The target is an M48 family metalloprotease from an Acidobacteriota bacterium, possibly just one domain of it. The site is a largely helical surface with nonpolar, aromatic and charged side chains.

Target sequence: MLKQITLAAIFALGLPTVIPAQTTRTTETDRALTRLGDLAPDAVRRRLSEMRPQVYQPGPVLLKVIINRKGLTVITGERVERLKAALQPVLAYHDRDGKLPIYLLRSEQPRAFVDYRAALIITTKLMLITSEAELRGIVAHELAHEYLWEERARAFSNRNESLLREIELFCDAVAAITLMEIGDDPAHFGKALERMTYIGITAGNSTRSETKTHPSLDARVKLNRWLCRRLSSAILQKGVG

Starting minibinder, 69 residues: MTKKERQALEDARILIDFVLSFPFIFLDDEERAKLQSWRRRFNRYAENGEGAPSEKEIEEALEFAERFL

Predicted complex (target, then binder):
């Protein structure tokens, strides 16, 4: 039996038969946006810089142990170098270029995540099925978890479901802003959310509905569309001078 | 100890420290006590050369800690 990295944690159905608390979508979105404050590019960059944790120094050694013990296959060579080049602008925006190792793992599960604050993990399936802009958006979302790492850990410990969903919406907002700042269309992240959710549903690993840990697809896409309009308007104002 | 056994011991120490400290891993009292006991035993040997653990004990600890990853 082969052990594979699973997508279940990212898009796992939670308790879809549990009727989610109605209305938390707007409140959780508003709280997530409040964390960013002023959405002007310099203001967001400054706020993220204030929130950014130190790089976790022991992480690479730990992750090597985990990879070896789980028997995971790490891809090397030109594929990973192309991946690193495609992700460089996202890592640079978040001050992680050259500071966060990137592992490309062989897996049929399309996943990206920052593991143990130690490395960015990307699977070969995810790389295969996404455009570069979509992948940059997904990675920006995963990098954004570092800004709220301790709060997310406490939310898990306390089973604070609304806060966990709020944190995901914060990461979605950061992803859209990241794409805009590096010259990508922020809408690529919204499309990535839709595509990854549909792929997960087909595989029995995901749902459109709100779960304990993740907002509904509808809430996430609505936030992305709102940000796309908001950020596009800000760009037009800057372009007048 | 052989080179392989020394590496396995070091891997076990690293993994046990992580499982005991990582905020997204929840241990009941028995699981925590078991990991803490292995950590003390393995650290004592690594630091002082006292009480060399067997290969079986090291592998048991590795397998137990892996359950939480």
């Amino acid at each position: 039996m082969l052990k594979q990295i699973t997508l279940a944690a990212i898009f796992a159905l939670g308790l879809p038969t549990v009727i989610p608390a109605q209305t938390t979508r707007t409140t959780e979105t508003d709280r997530a946006l409040t964390r960013l404050g002023d959405l002007a590019p310099d203001a967001v960059r400054r706020r993220l810089s204030e929130m950014r944790p130190q790089v976790y120094q022991p992480g690479p050694v730990l992750l090597k142990v985990i990879i070896n013990r789980k028997g995971l296959t790490v891809i090397t060579g030109e594929r990973v170098e192309r991946l690193k080049a495609a992700l460089q602008p996202v890592l640079a925006y978040h001050d992680r270029d050259g500071k966060l190792p990137i592992y490309l793992l062989r897996s049929e599960q399309p996943r990206a995540f920052v593991d143990y604050r130690a490395a960015l993990i990307i699977t070969t399936k995810l790389m295969l099925i996404t455009s570069e802009a979509e992948l940059r958006g997904i990675v920006a979302h995963e990098l954004a978890h570092e800004y709220l790492w301790e709060e997310r850990a406490r939310a898990f410990s306390n089973r604070n479901e609304s806060l966990l969903r709020e944190i995901e919406l914060f990461c979605d907002a950061v992803a859209a802003i990241t794409l805009m700042e590096i010259g990508d269309d922020p809408a690529h992240f919204g499309k990535a959310l839709e595509r990854m959710t549909y792929i997960g549903i087909t595989a029995g690993n995901s749902t459109r509905s709100e779960t304990k840990t993740h907002p509904s697809l509808d809430a996430r896409v609505k936030l992305n569309r709102w940000l796309c309009r908001r950020l596009s308007s800000a760009i037009l104002q800057k372009g007048v001078g | 100890m052989t080179k392989k056994e020394r590496q396995a011991l070091e891997d076990a120490r690293i993994l046990i420290d992580f499982v005991l400290s990582f905020p997204f891993i929840f241990l009941d009292d028995e699981e925590r006590a078991k990991l803490q006991s292995w950590r003390r035993r393995f650290n004592r040997y690594a630091e002082n050369g006292e009480g060399a653990p067997s290969e079986k004990e090291i592998e048991e600890a590795l397998e137990f800690a892996e359950r939480f990853l």

The site includes target V61, L62, V65, I66, R69, K70, W149, R152 and A153 in helices, D115 in a strand, and I5, Y56 and Y116 in loops. All structures and binding changes here come from computation, with nothing measured in the lab. Each design makes substitutions in the baseline, the best binder so far, and is compared with it.

What follows from E to D at position 66, R to K at position 67 and L to I at position 69?

Prediction: The design is expected to be a stronger binder and becomes the baseline. In binder helix 3, the shorter D66 keeps the salt bridge to target R69 but stops packing against it, while K67 makes no lasting contact. The binder's terminal I69 still meets target I66 and adds packing and a backbone hydrogen bond with target K70. This better-anchored tail may explain the gain, though no substitution is tested alone.

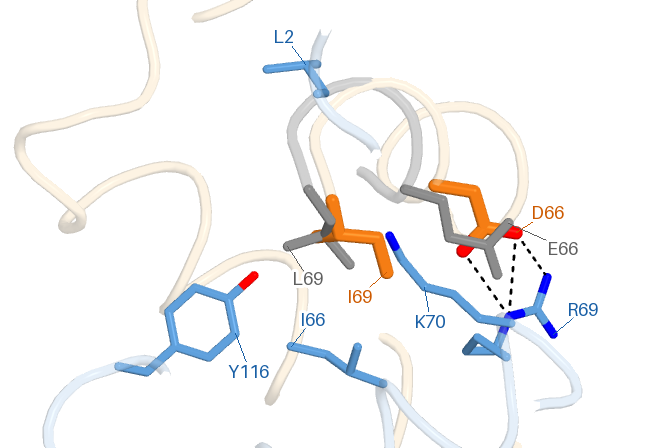
L to I at position 69 and E to D at position 66 near target I66, R69 and K70, with old side chains gray, new ones orange and target residues blue. The close-ups each come from a single predicted structure, whose polar contacts are dashed; the description keeps to bonds found in a majority of the models.

How do F to E at position 24 and E to T at position 63 fare?

Prediction: Expected affinity is essentially unchanged, so the baseline stays. In the binder's loop, F24 lies against target W149, R152, A153 and F156. E24 keeps W149 and A153 and forms a salt bridge with target R117, perhaps offsetting the lost packing. Binder position 63 only grazes target R69 either way.

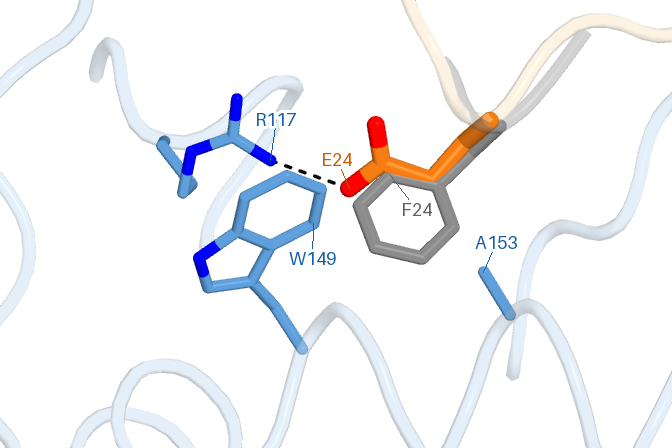
F to E at position 24 with target R117, W149 and A153, the old binder overlaid on the new pose.

What about F to A at position 24 with D to N at position 66?

Prediction: The pair is computed to be strongly unfavorable and is dropped. No reliable binding pose emerges. Alanine probably covers too little of the patch around target W149, and asparagine lacks the charge that pairs with target R69.

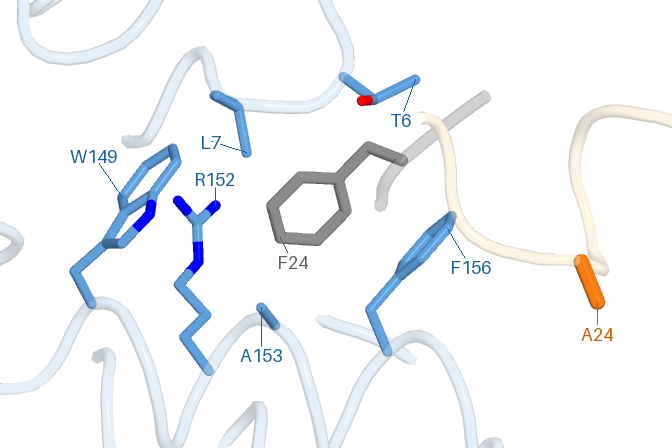
F to A at position 24 near target W149, R152, A153 and F156, overlaid on the earlier pose.

How does the binder respond to D to Y at position 66 and K to P at position 67?

Prediction: It comes out far behind, with no dependable pose, and the baseline stands. Tyrosine cannot form the salt bridge to target R69. Binder K67 has no stable contact to lose, but proline could disrupt the end of helix 3.

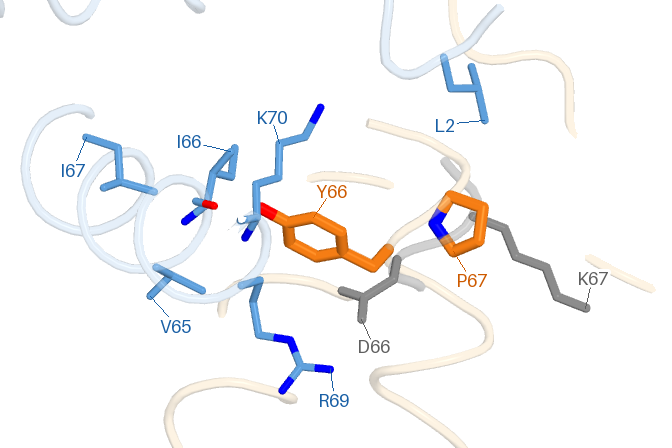
D to Y at position 66 and K to P at position 67 near target I66, R69 and K70, overlaid on the earlier pose.

What is the effect of F to Y at position 18 and F to N at position 22?

Prediction: These substitutions are expected to enhance affinity and are carried forward. In binder helix 1, Y18 keeps the ring's contacts with target L62 and Y116, reaches target I66 and hydrogen bonds to target D115. The loop's N22 still rests on target Y116. The new hydroxyl plausibly helps, even as binder E59 loses its salt bridge to target R69.

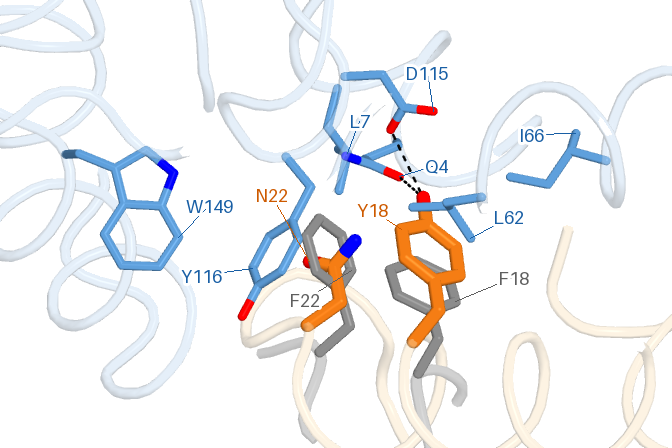
F to Y at position 18 and F to N at position 22 with target L62, I66, D115 and Y116.

Where do E to R at position 63 and F to L at position 64 leave the design?

Prediction: It comes out ahead and is the new baseline. Binder E63 only brushes target R69, and neither new helix 3 residue holds a target contact, so the contacts do not explain the gain.

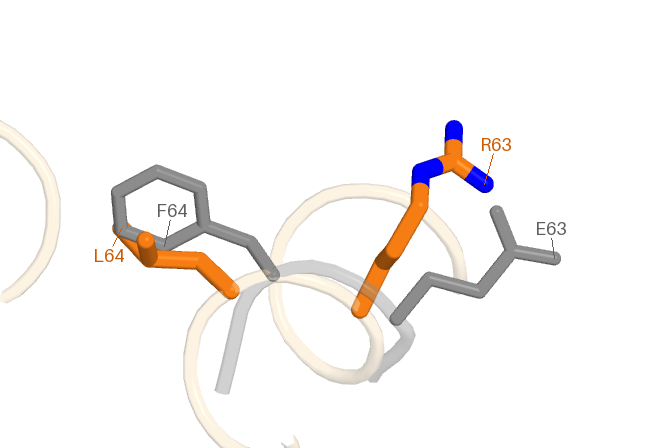
E to R at position 63 and F to L at position 64, with no target residue near enough to draw.

What happens with K to P at position 3 and D to L at position 17?

Prediction: A weaker binder is expected, and neither is kept. In helix 1, binder D17 hydrogen bonds to target Y56, which leucine merely skims. Losing that bond may matter, as may a proline near the helix's start, although position 3 has no lasting target contact.

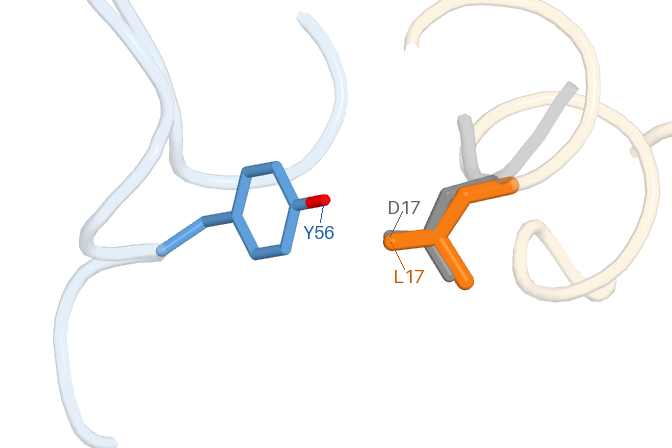
D to L at position 17 beside target Y56.

How do I to T at position 14, V to I at position 19 and E to D at position 57 compare?

Prediction: The combination is computed to be favorable and becomes the baseline. In binder helix 1, T14 is branched like isoleucine and, though smaller and more polar, packs against the same target V61, L62 and V65. Binder positions 19 and 57 make no persistent contact, leaving the improvement unexplained.

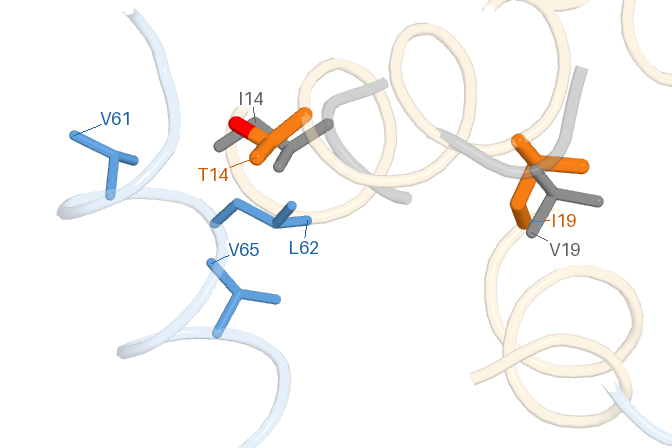
I to T at position 14 and V to I at position 19 with target V61, L62 and V65.

What comes of D to A at position 11, Y to H at position 18 and N to H at position 22?

Prediction: They are expected to reduce affinity sharply and are discarded. Binder A11 hardly reaches target V65, against which D11 packs. Both histidines meet target Y116 and H18 retains target L62, but the hydrogen bond to target D115 disappears, as does binder S21's backbone bond to target Y116. Packing alone seems a poor replacement for these polar links.

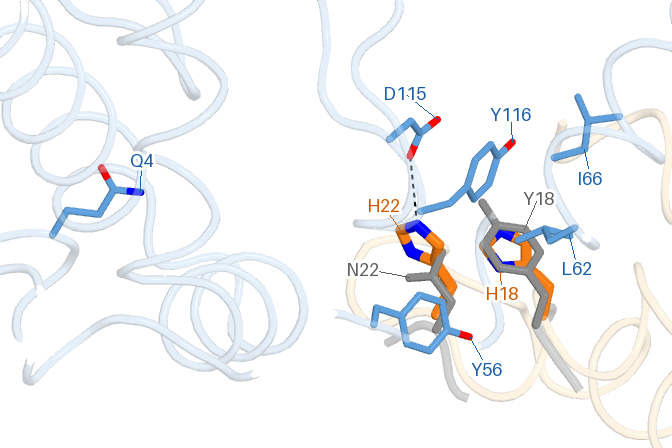
Y to H at position 18 and N to H at position 22 with target L62, D115 and Y116.

What do D to Y at position 17 and F to S at position 68 do?

Prediction: The design falls far behind and is set aside. Binder Y17 hydrogen bonds to target Y56, which D17 only grazes in this baseline, yet binder T14 loses target V61. Binder F68 has no regular target contact, and S68 just brushes target Q4. Removing that ring might loosen the binder's own fold, but the contacts leave the cause open.

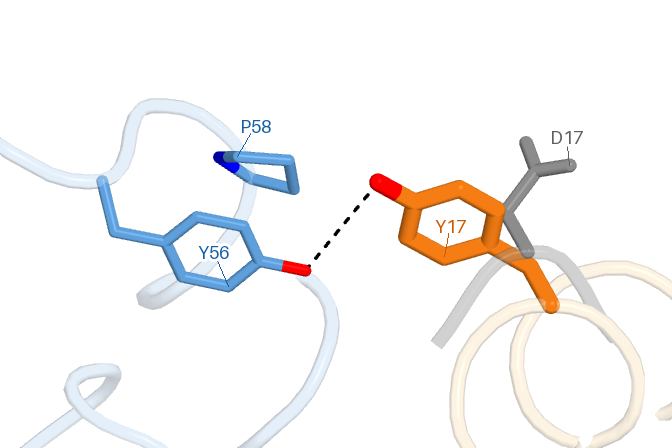
D to Y at position 17 with target Y56 and P58.

How does the loop take N to F at position 22, F to L at position 24 and F to L at position 26?

Prediction: A much weaker binder is expected, so the baseline holds. Binder F22 adds target W149, L24 trades target R152 for F156, and L26 skims that same F156. Meanwhile, binder Y18 loses its hydrogen bond to target D115, and binder S21 its backbone bond to target Y116. The repacked loop may pull these polar groups out of line.

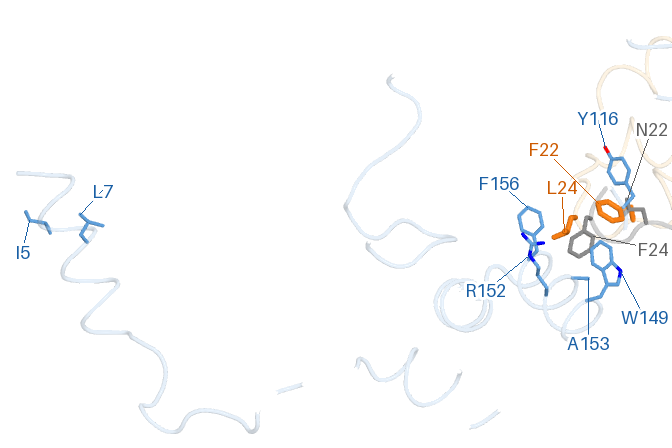
F to L at position 24 and N to F at position 22 with target Y116, W149, R152 and F156.

What results from P to Q at position 23, F to Y at position 24 and D to S at position 66?

Prediction: The set is computed to be highly unfavorable and is not kept. The pose shifts: binder positions 23 and 24 leave the patch around target W149 and A153, and binder S66 loses target R69, which pairs with binder D11 instead. The hydrogen bonds from binder Y18 and the S21 backbone also go. Proline's rigidity may help hold the loop in place.

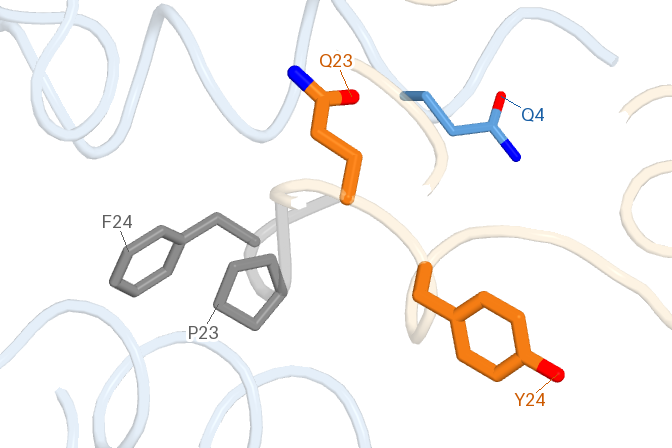
F to Y at position 24 and P to Q at position 23 near target Q4, the old binder overlaid on the new pose.

What about L to V at position 15, Y to W at position 18 and I to H at position 69?

Prediction: A large reduction in affinity is expected, with no trustworthy pose, and the baseline remains. Valine may fall short of target V65, which binder L15 contacts. Tryptophan is bulkier and lacks the hydroxyl for target D115, while histidine may suit nonpolar target I66 poorly.

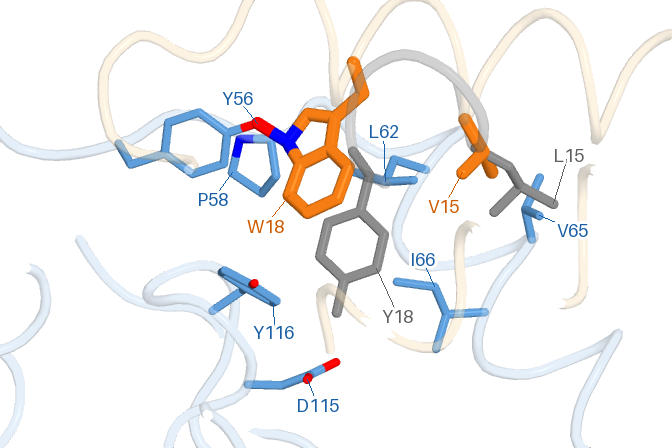
Y to W at position 18 and L to V at position 15 near target L62, V65, D115 and Y116.

How do D to H at position 11 and Y to K at position 18 perform?

Prediction: This design comes out far behind, cannot be placed reliably and is dropped. Lysine could in principle pair with target D115, but offers no ring for target L62 and Y116. Histidine may also disturb the packing on target V65.

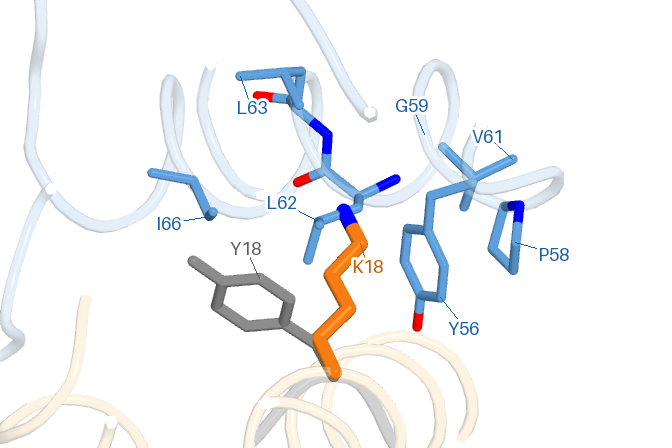
Y to K at position 18 near target Y56, L62 and I66, overlaid on the earlier pose.

What is the result of Y to L at position 18 and I to K at position 69?

Prediction: The pair is expected to reduce affinity greatly and is not adopted. No convincing pose is found. Leucine's side chain cannot hydrogen bond to target D115, and lysine would bring positive charge near target R69 and K70.

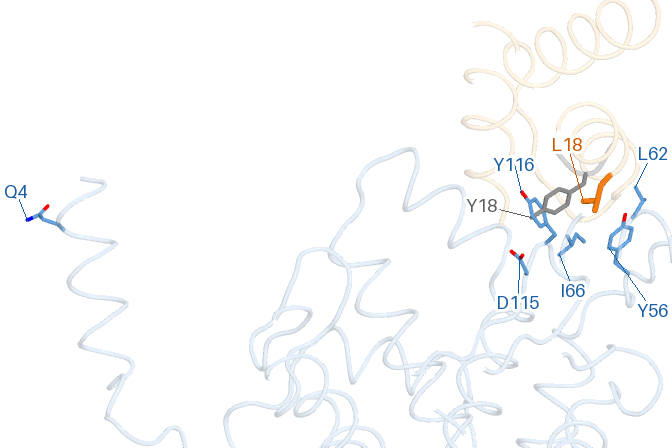
Y to L at position 18 near target L62, D115 and Y116.

The best design is the baseline reached with T14, I19 and D57, which also carries Y18, N22, R63, L64, D66, K67 and I69. It is expected to be a much stronger binder than the start, and its interface is modelled with confidence.

Final sequence: MTKKERQALEDARTLIDYILSNPFIFLDDEERAKLQSWRRRFNRYAENGEGAPSEKDIEEALRLADKFI

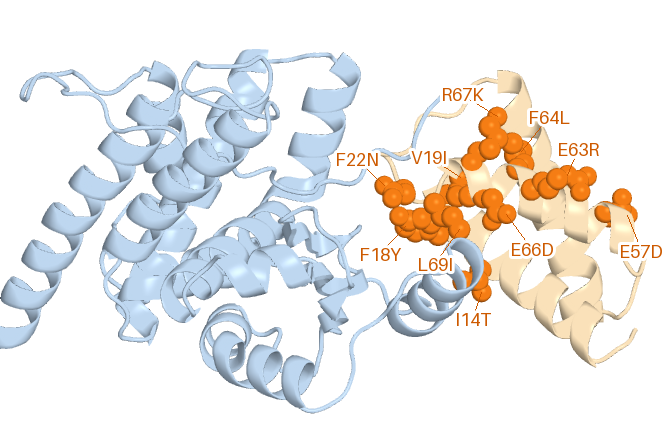
The final complex, with the target pale blue, the binder pale orange and side chains differing from the start as orange spheres.

For this target, the predictions favor binder helix 1 lying across target V61, L62 and V65 through D11, T14 and L15. Binder position 18 prefers tyrosine, with a ring for target L62 and Y116 and a hydroxyl for target D115. Binder S21, N22 and P23 gather around target Y116, while P23 and F24 cover target W149 and A153. Glutamate also appears tolerated at position 24. At the binder's far end, L62 and a short acid at position 66 engage target R69, and a branched nonpolar residue at position 69 meets target I66 and K70.

The predictions argue against H, W, K or L at binder position 18, an uncharged position 66, H or K at position 69, new helix prolines, and loop changes that cost the hydrogen bonds to target D115 and Y116. Every substitution is tested alongside others, so these individual preferences remain inferences.